The target is acyl-coenzyme A thioesterase THEM4, from bacteria.

Target sequence: MDESNQWCFACGKDNPIGLKLEFIEDEDSYSTTFTAGPEHQSYDGIMHGGLISTILDEVMVRYLYAKGFTAVTARLEVRFRQPTPIGEKLTIRATIQSQRGKLYEVRGKMTLPDGTVTAEGKATVAVVEDTHHDDTEK

Starting binder: SLIEYMIELWLENEEEIDEIVNFPGDDYDVVIVFEQVRKDGKDFLVLTVENLKTGKKRTFEEEIVDN

Predicted starting complex, target first:
């Protein structure tokens, strides 16, 4: 229950152009699904790279939120392996690779129904505890 | 809030990014990196786009205005 912004572009339910992502946490991963329509394309039939990047970042960051952290992305790397077609039900899955202090390395994959990986993400995510600390008054 | 800067930086430079991506060409293998960088006492969001097949590479940046 850490998300209250229903106008969030990625997961807000009230945003009329929002992606409305919903997440599933497994024991070792965090995932969502998404089917792009024509309004999400860059070239005819091809999903916009900016949206791919946004979804990958959101899933990877939200995995830390699901574990009870407040976190921000310090660095995001996305590799586009091939064009991602619209109209296919994509699975986007994040896994935590490592941790050093407040920094987490998280990987994400965007996968077609046939198992093909069209894009991959690597994020350095920093845990931020601003909502539970009185950092300016002490 | 970095997501909003990421989206804006991409959209402001979309034509140049599209040229580097070289889509719908045959040589599709592209890496992008977003990174927050502090320089000259200011914070910037830096976007690097590289097509690994053609070797074309560009860097774009936008100042992150605080708060």
């Amino acid at each position: 229950m850490d998300e209250s912004n229903q106008w969030c572009f990625a997961c807000g339910k009230d945003n009329p152009i929002g992606l409305k992502l919903e997440f599933i946490e497994d024991e070792d991963s965090y995932s969502t699904t998404f089917t792009a329509g024509p309004e999400h394309q860059s070239y005819d039939g091809i999903m916009h790279g900016g949206l791919i990047s946004t979804i990958l970042d959101e899933v990877m960051v939200r995995y830390l939120y699901a574990k009870g952290f407040t976190a921000v992305t310090a660095r995001l790397e996305v590799r586009f392996r091939q064009p991602t077609p619209i109209g296919e039900k994509l699975t986007i899955r994040a896994t935590i690779q490592s941790q050093r202090g407040k920094l987490y390395e998280v990987r994400g994959k965007m996968t077609l129904p046939d198992g093909t990986v069209t894009a991959e993400g690597k994020a350095t995510v920093a845990v931020v505890e601003d909502t539970h600390h009185d950092d300016t008054e002490k | 809030s970095l997501i909003e800067y990421m989206i804006e930086l991409w959209l402001e430079n979309e034509e140049e990014i599209d040229e580097i991506v070289n889509f719908p060409g045959d040589d599709y293998d592209v890496v992008i990196v977003f990174e927050q960088v502090r320089k000259d006492g200011k914070d910037f969001l830096v976007l690097t786009v590289e097509n690994l097949k053609t070797g074309k590479k560009r860097t774009f940046e936008e100042e992150i205005v605080d708060n």

All structures and outcomes described here are computed rather than measured.

## Trial 1: V21M and Q36V

With the binder edits V21M and Q36V, the design ranks better and becomes the working design. In the binder's first helix, M21 reaches target F80, where valine had no lasting contact. On its first strand, Q36 only grazed target A74, whereas V36 forms a backbone hydrogen bond with it. Valine favors extended backbones and may steady this pairing, though either edit could supply the gain.

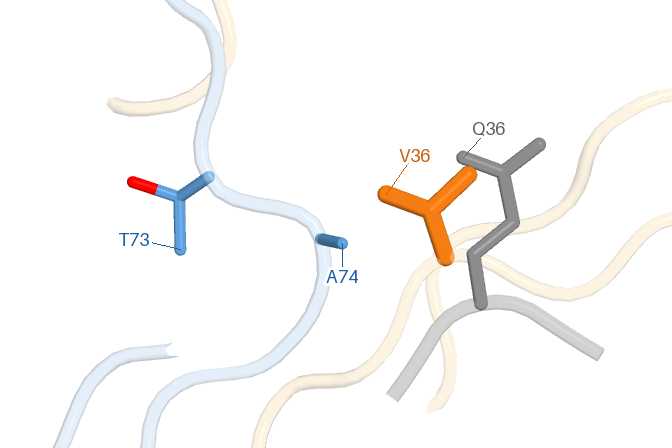
Q36V beside target T73 and A74, with the old side chain gray, the new one orange and target residues blue. Here and below, any dashes link polar atoms that lie close in one sampled model; the text follows the consensus of the predictions, so the two can differ.

## Trial 2: F34Y and E35Y

The strand edits F34Y and E35Y are predicted to be deleterious. Both tyrosines preserve the old contacts, position 34 with target L76 and position 35 with target R75. Next door, however, binder V36 loses its backbone bond to target A74, suggesting that the bulkier pair disturbs the strand's end. The working design stays unchanged.

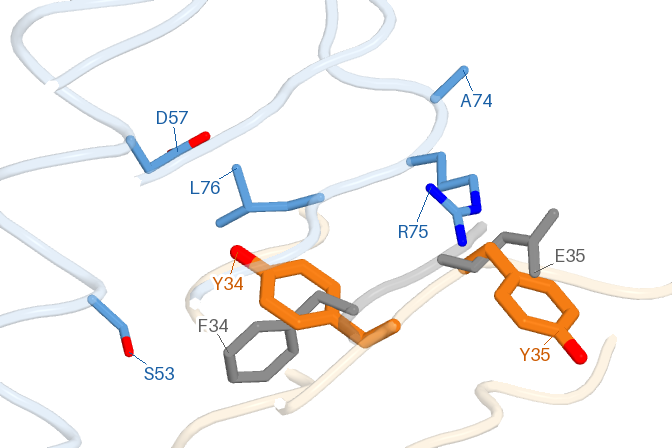
F34Y and E35Y with target S53, D57, A74, R75 and L76.

## Trial 3: I7L and I32V

Together, I7L and I32V rank better and are carried forward. On the binder's helix, L7 keeps isoleucine's contact with target F9 and adds target G50. On the strand, the smaller V32 stops packing against target V78 but keeps its backbone bond there and still touches target F80. Binder F34 also gains target S53, so the helix and strand may settle more snugly.

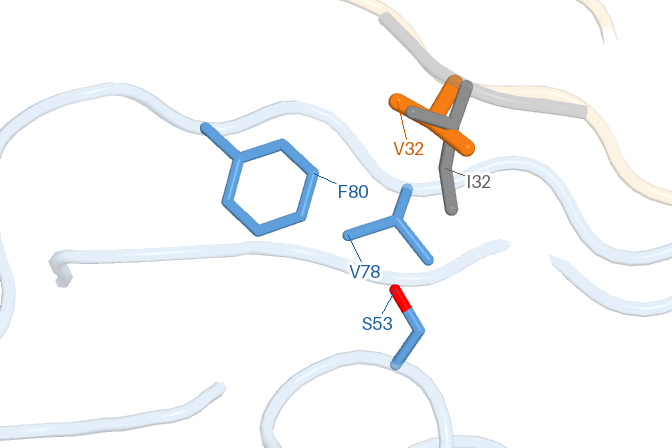
I32V among target S53, V78 and F80.

## Trial 4: L2Q and V33H

The variant carrying L2Q and V33H ranks worse and is dropped. At the start of the helix, glutamine gives up leucine's contact with target T73. Binder V33 lay against target R75 and E77, which histidine only brushes, and the bond between binder V36 and target A74 disappears. Histidine's weaker preference for strands may loosen the pairing.

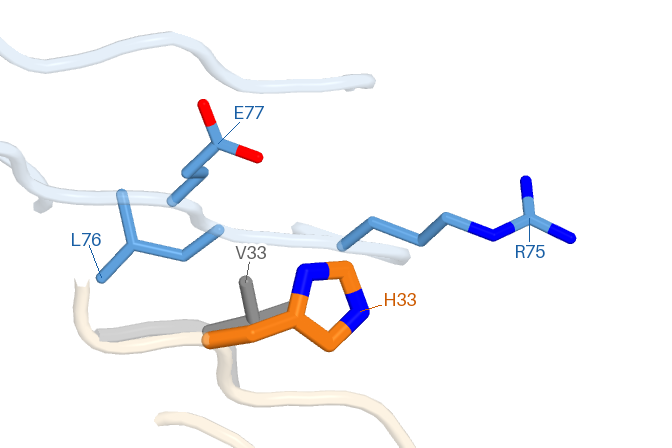
V33H opposite target R75, L76 and E77.

## Trial 5: W10H and Y28D

W10H with Y28D is predicted to be strongly deleterious, so neither is kept. The broad ring of binder W10 spans target H48, G49, G50 and F80, while histidine covers only G50. In the loop before the strand, aspartate loses the packing of binder Y28 against target Q82 and P83. Binder L7 also leaves target G50. Shrinking both aromatic side chains probably uncovers too much surface.

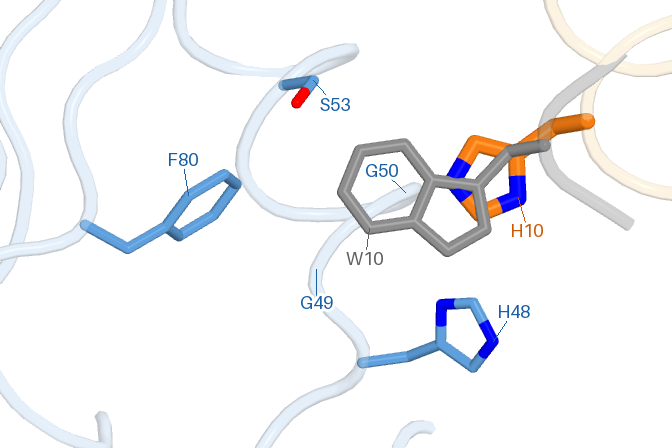
W10H near target H48, G49, G50, S53 and F80.

## Trial 6: I3S and D18L

The helix edits I3S and D18L are predicted to be neutral, and the working design stands. Serine trades isoleucine's packing against target T54 and E58 for a hydrogen bond to target D57. Leucine rests against target Y43, as aspartate did. The new bond and some added packing elsewhere may offset the lost hydrophobic contact.

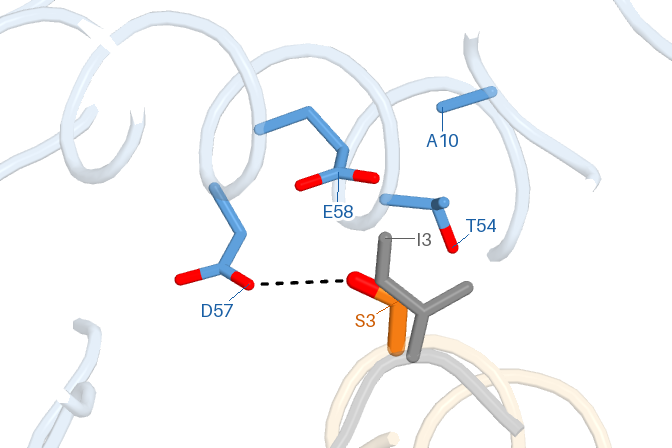
I3S with target A10, T54, D57 and E58.

## Trial 7: I3N and V30Q

Combining I3N and V30Q leaves the ranking about level, and neither is adopted. Asparagine still touches target T54 and now hydrogen-bonds to target E58. On the strand, glutamine keeps the backbone bond to target F80 but loses valine's packing there. Binder position 3 again appears to tolerate a polar residue that finds an acidic partner.

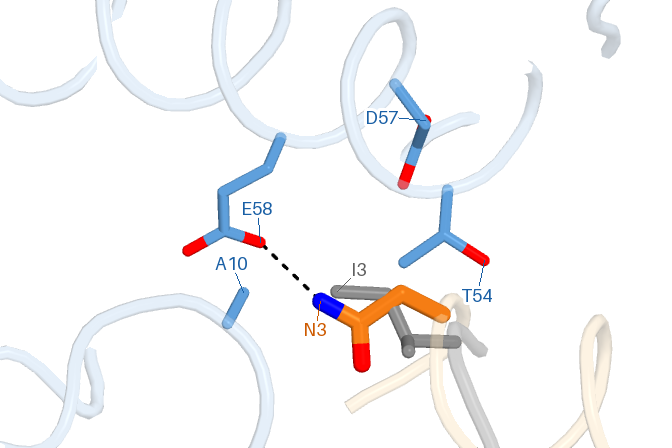
I3N with target A10, T54, D57 and E58.

## Trial 8: W10T and Y28M

After W10T and Y28M, the design ranks worse and is set aside. Threonine scarcely reaches target H48 and G50, and binder L7 again loses the latter. Methionine maintains tyrosine's contacts with target Q82 and P83 and adds target F80 and R81. Since the loop stays engaged, the missing tryptophan is the likelier cause.

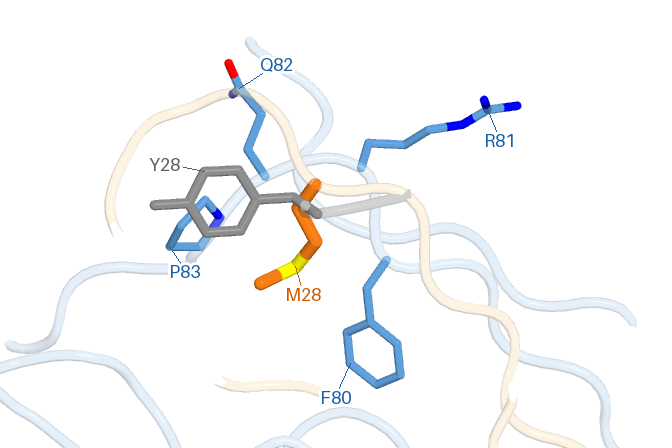
Y28M alongside target F80, R81, Q82 and P83.

## Trial 9: M21F and D29W

M21F plus D29W ranks far worse and is discarded. In the working design, M21 leans on target F80 and the loop residue D29 forms a salt bridge with target R79. Tryptophan cannot supply that charge, and both edits add bulk. The variant cannot be placed reliably on the target, however, so its contacts offer no explanation.

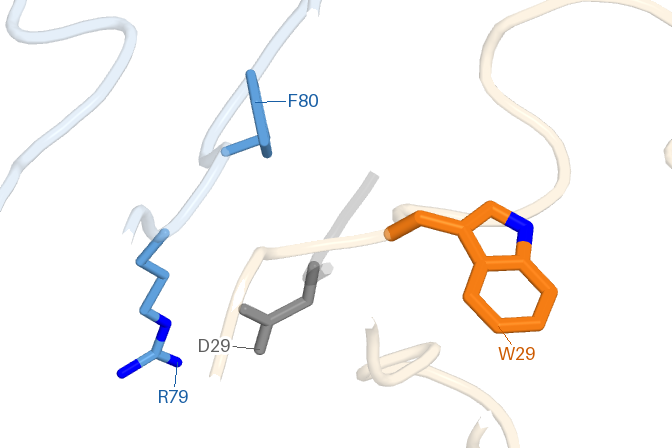
D29W near target R79 and F80, with the variant overlaid on the working design's pose.

## Trial 10: D18Y and Y28E

For D18Y and Y28E, the predicted effect is deleterious, and both are left behind. Binder Y18 retains the contact with target Y43, adds target S42 and hydrogen-bonds to the backbone of target G49. Binder E28, however, loses target Q82 and P83. The helix's extra contacts apparently cannot compensate for replacing the loop's ring with a charged group.

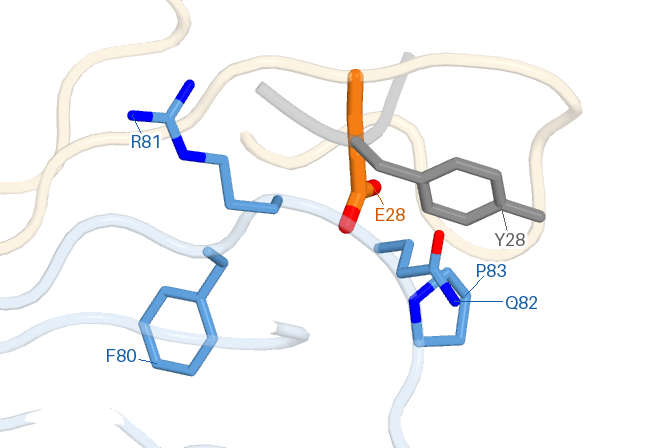
Y28E alongside target F80, R81, Q82 and P83.

## Trial 11: L2Q and F23K

L2Q paired with F23K ranks about the same and is not retained. This time glutamine replaces leucine's packing with a hydrogen bond to the backbone of target T73. In the loop, lysine loses phenylalanine's contact with target Y43, but binder N22 takes it up. These exchanges may balance out, and they hint that V33H was the costlier edit in trial 4.

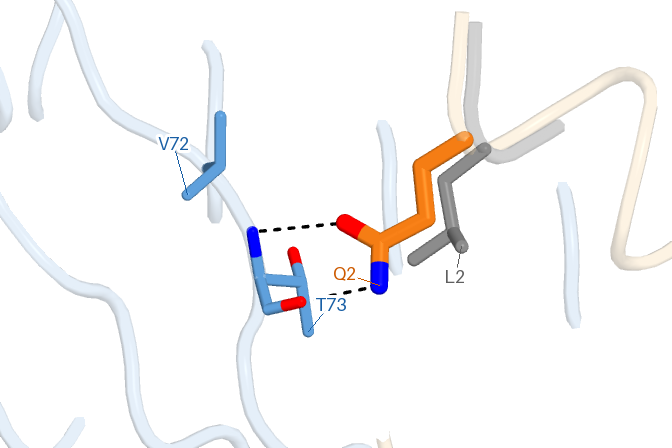
L2Q beside target V72 and T73.

## Trial 12: V32K and F34M

The strand edits V32K and F34M rank far worse, leaving the working design in place. Both backbone bonds survive. Lysine hydrogen-bonds to target S53 but loses target F80, while methionine keeps target L76 and loses target S53. On the helix, binder M6 and L7 shed contacts too. A charge in this largely nonpolar cluster, the loss of a ring, or both may disrupt the packing.

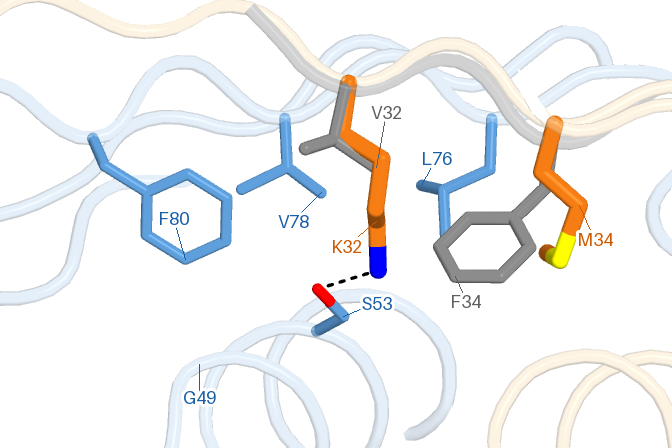
V32K and F34M among target G49, S53, L76, V78 and F80.

## Trial 13: F23V and V30P

F23V and V30P are predicted to be beneficial and enter the working design. Binder position 23 shifts from target Y43 to target I46, a suitable hydrophobic partner for valine. Proline preserves both the packing and the backbone bond with target F80, since its carbonyl can still accept a hydrogen bond. Its ring may also stiffen the entry to the strand. Contacts elsewhere are both gained and lost, leaving the cause uncertain.

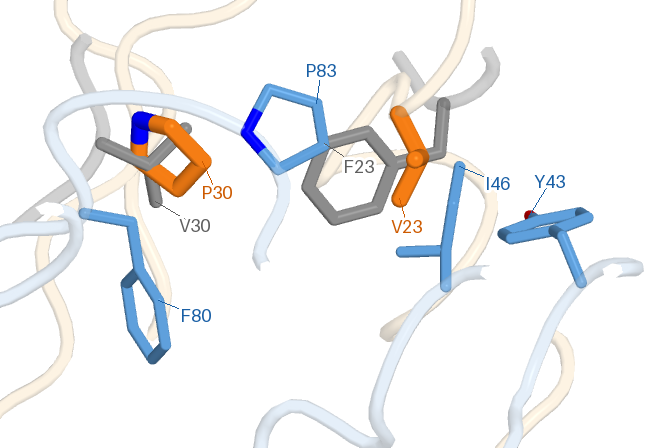
V30P and F23V with target Y43, I46, F80 and P83.

## Trial 14: D18E and P24G

With D18E and P24G, the binder ranks better, and both edits are kept. Neither old residue has a stable target contact at this stage. Glutamate, one carbon longer than aspartate, reaches target S42 and forms a hydrogen bond. Glycine only skims target Y43 and I46, so any contribution may come from letting the loop relax.

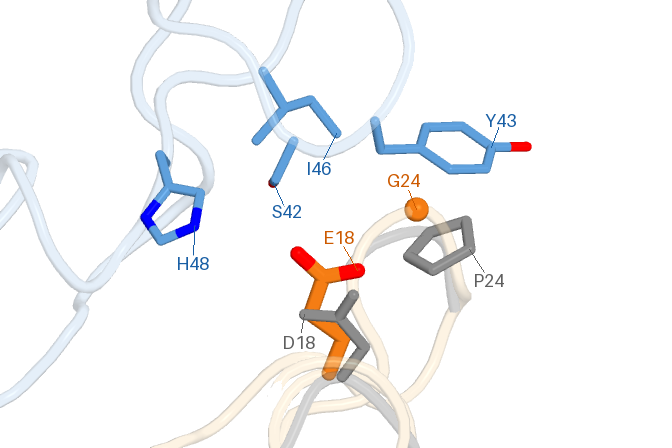
D18E and P24G near target S42, Y43, I46 and H48.

## Trial 15: S1A and V32L

S1A with V32L ranks worse and is not carried forward. Binder position 1 makes no persistent contact in either form. Leucine keeps the backbone bond to target V78 and the contact with target F80, but no longer packs against V78, and binder V31 loses target R79. The site seems to favor valine's compact, branched shape.

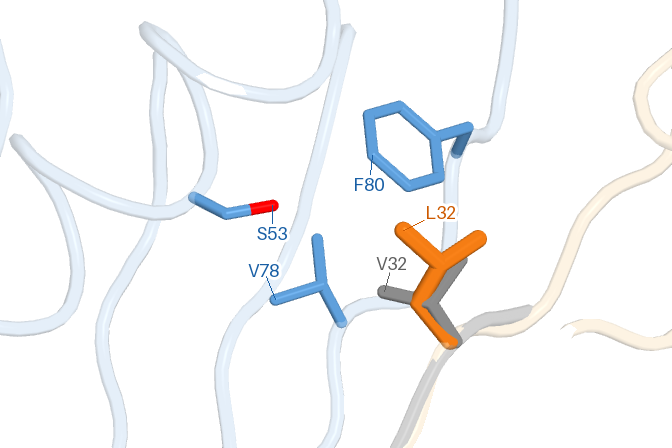
V32L among target S53, V78 and F80.

## Trial 16: V23D and Y28V

The loop edits V23D and Y28V are predicted to be strongly deleterious and are discarded. Binder V23 now lies against target Y43 and I46, and binder Y28 against target F80, Q82 and P83. Neither replacement holds any of these contacts. Aspartate is probably too polar for its patch, and valine too short.

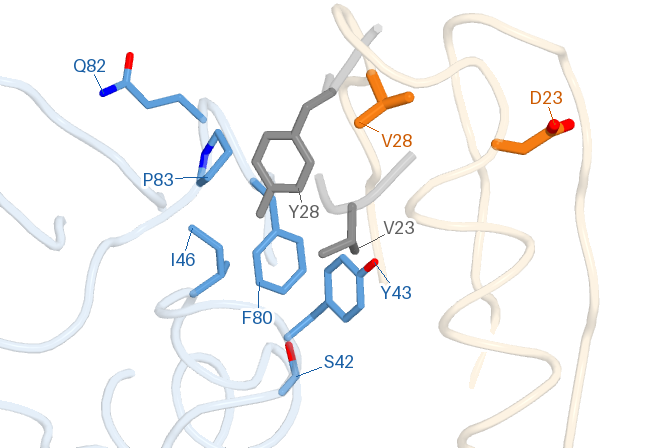
Y28V and V23D with target S42, Y43, I46, F80, Q82 and P83.

## The resulting design

The best design comes from trial 14 and ranks far better than the start. It carries I7L, D18E, V21M, F23V, P24G, V30P, I32V and Q36V.

Final binder: SLIEYMLELWLENEEEIEEIMNVGGDDYDPVVVFEVVRKDGKDFLVLTVENLKTGKKRTFEEEIVDN

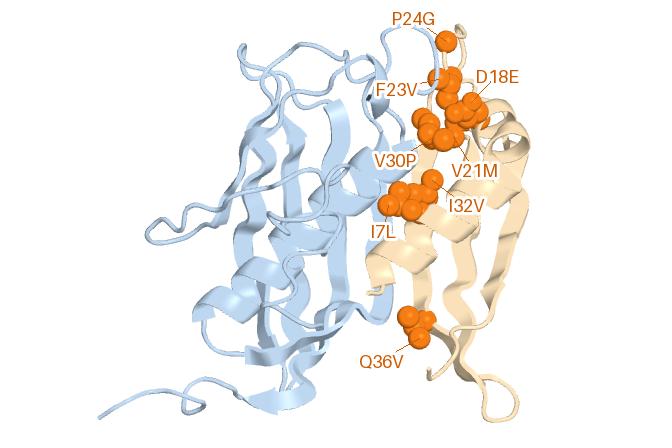
The final complex, with the target pale blue, the binder pale orange and side chains that differ from the start as orange spheres.

## What this target wants

Because the edits came in pairs, preferences at single positions are inferences. The predictions favor a binder strand whose positions 30, 32, 34 and 36 make backbone bonds with target F80, V78, L76 and A74. The favored set is proline at 30, valines at 32, 33 and 36, and phenylalanine at 34.

On the helix, they favor tryptophan at 10 over target H48 to G50, leucine at 7 against target F9 and G50, methionine at 21 against target F80, and glutamate at 18 reaching target S42. Binder positions 2 and 3 appear to accept polar residues that find hydrogen bonds. In the loop, the best design places a small hydrophobic residue at 23 beside a glycine, a large uncharged one at 28 across target Q82 and P83, and an acid at 29 facing target R79.

The predictions argue against shrinking binder W10, putting short or acidic residues at 28, placing lysine or leucine at 32, installing large aromatics together at 21 and 29, and making strand edits that cost the backbone bond to target A74.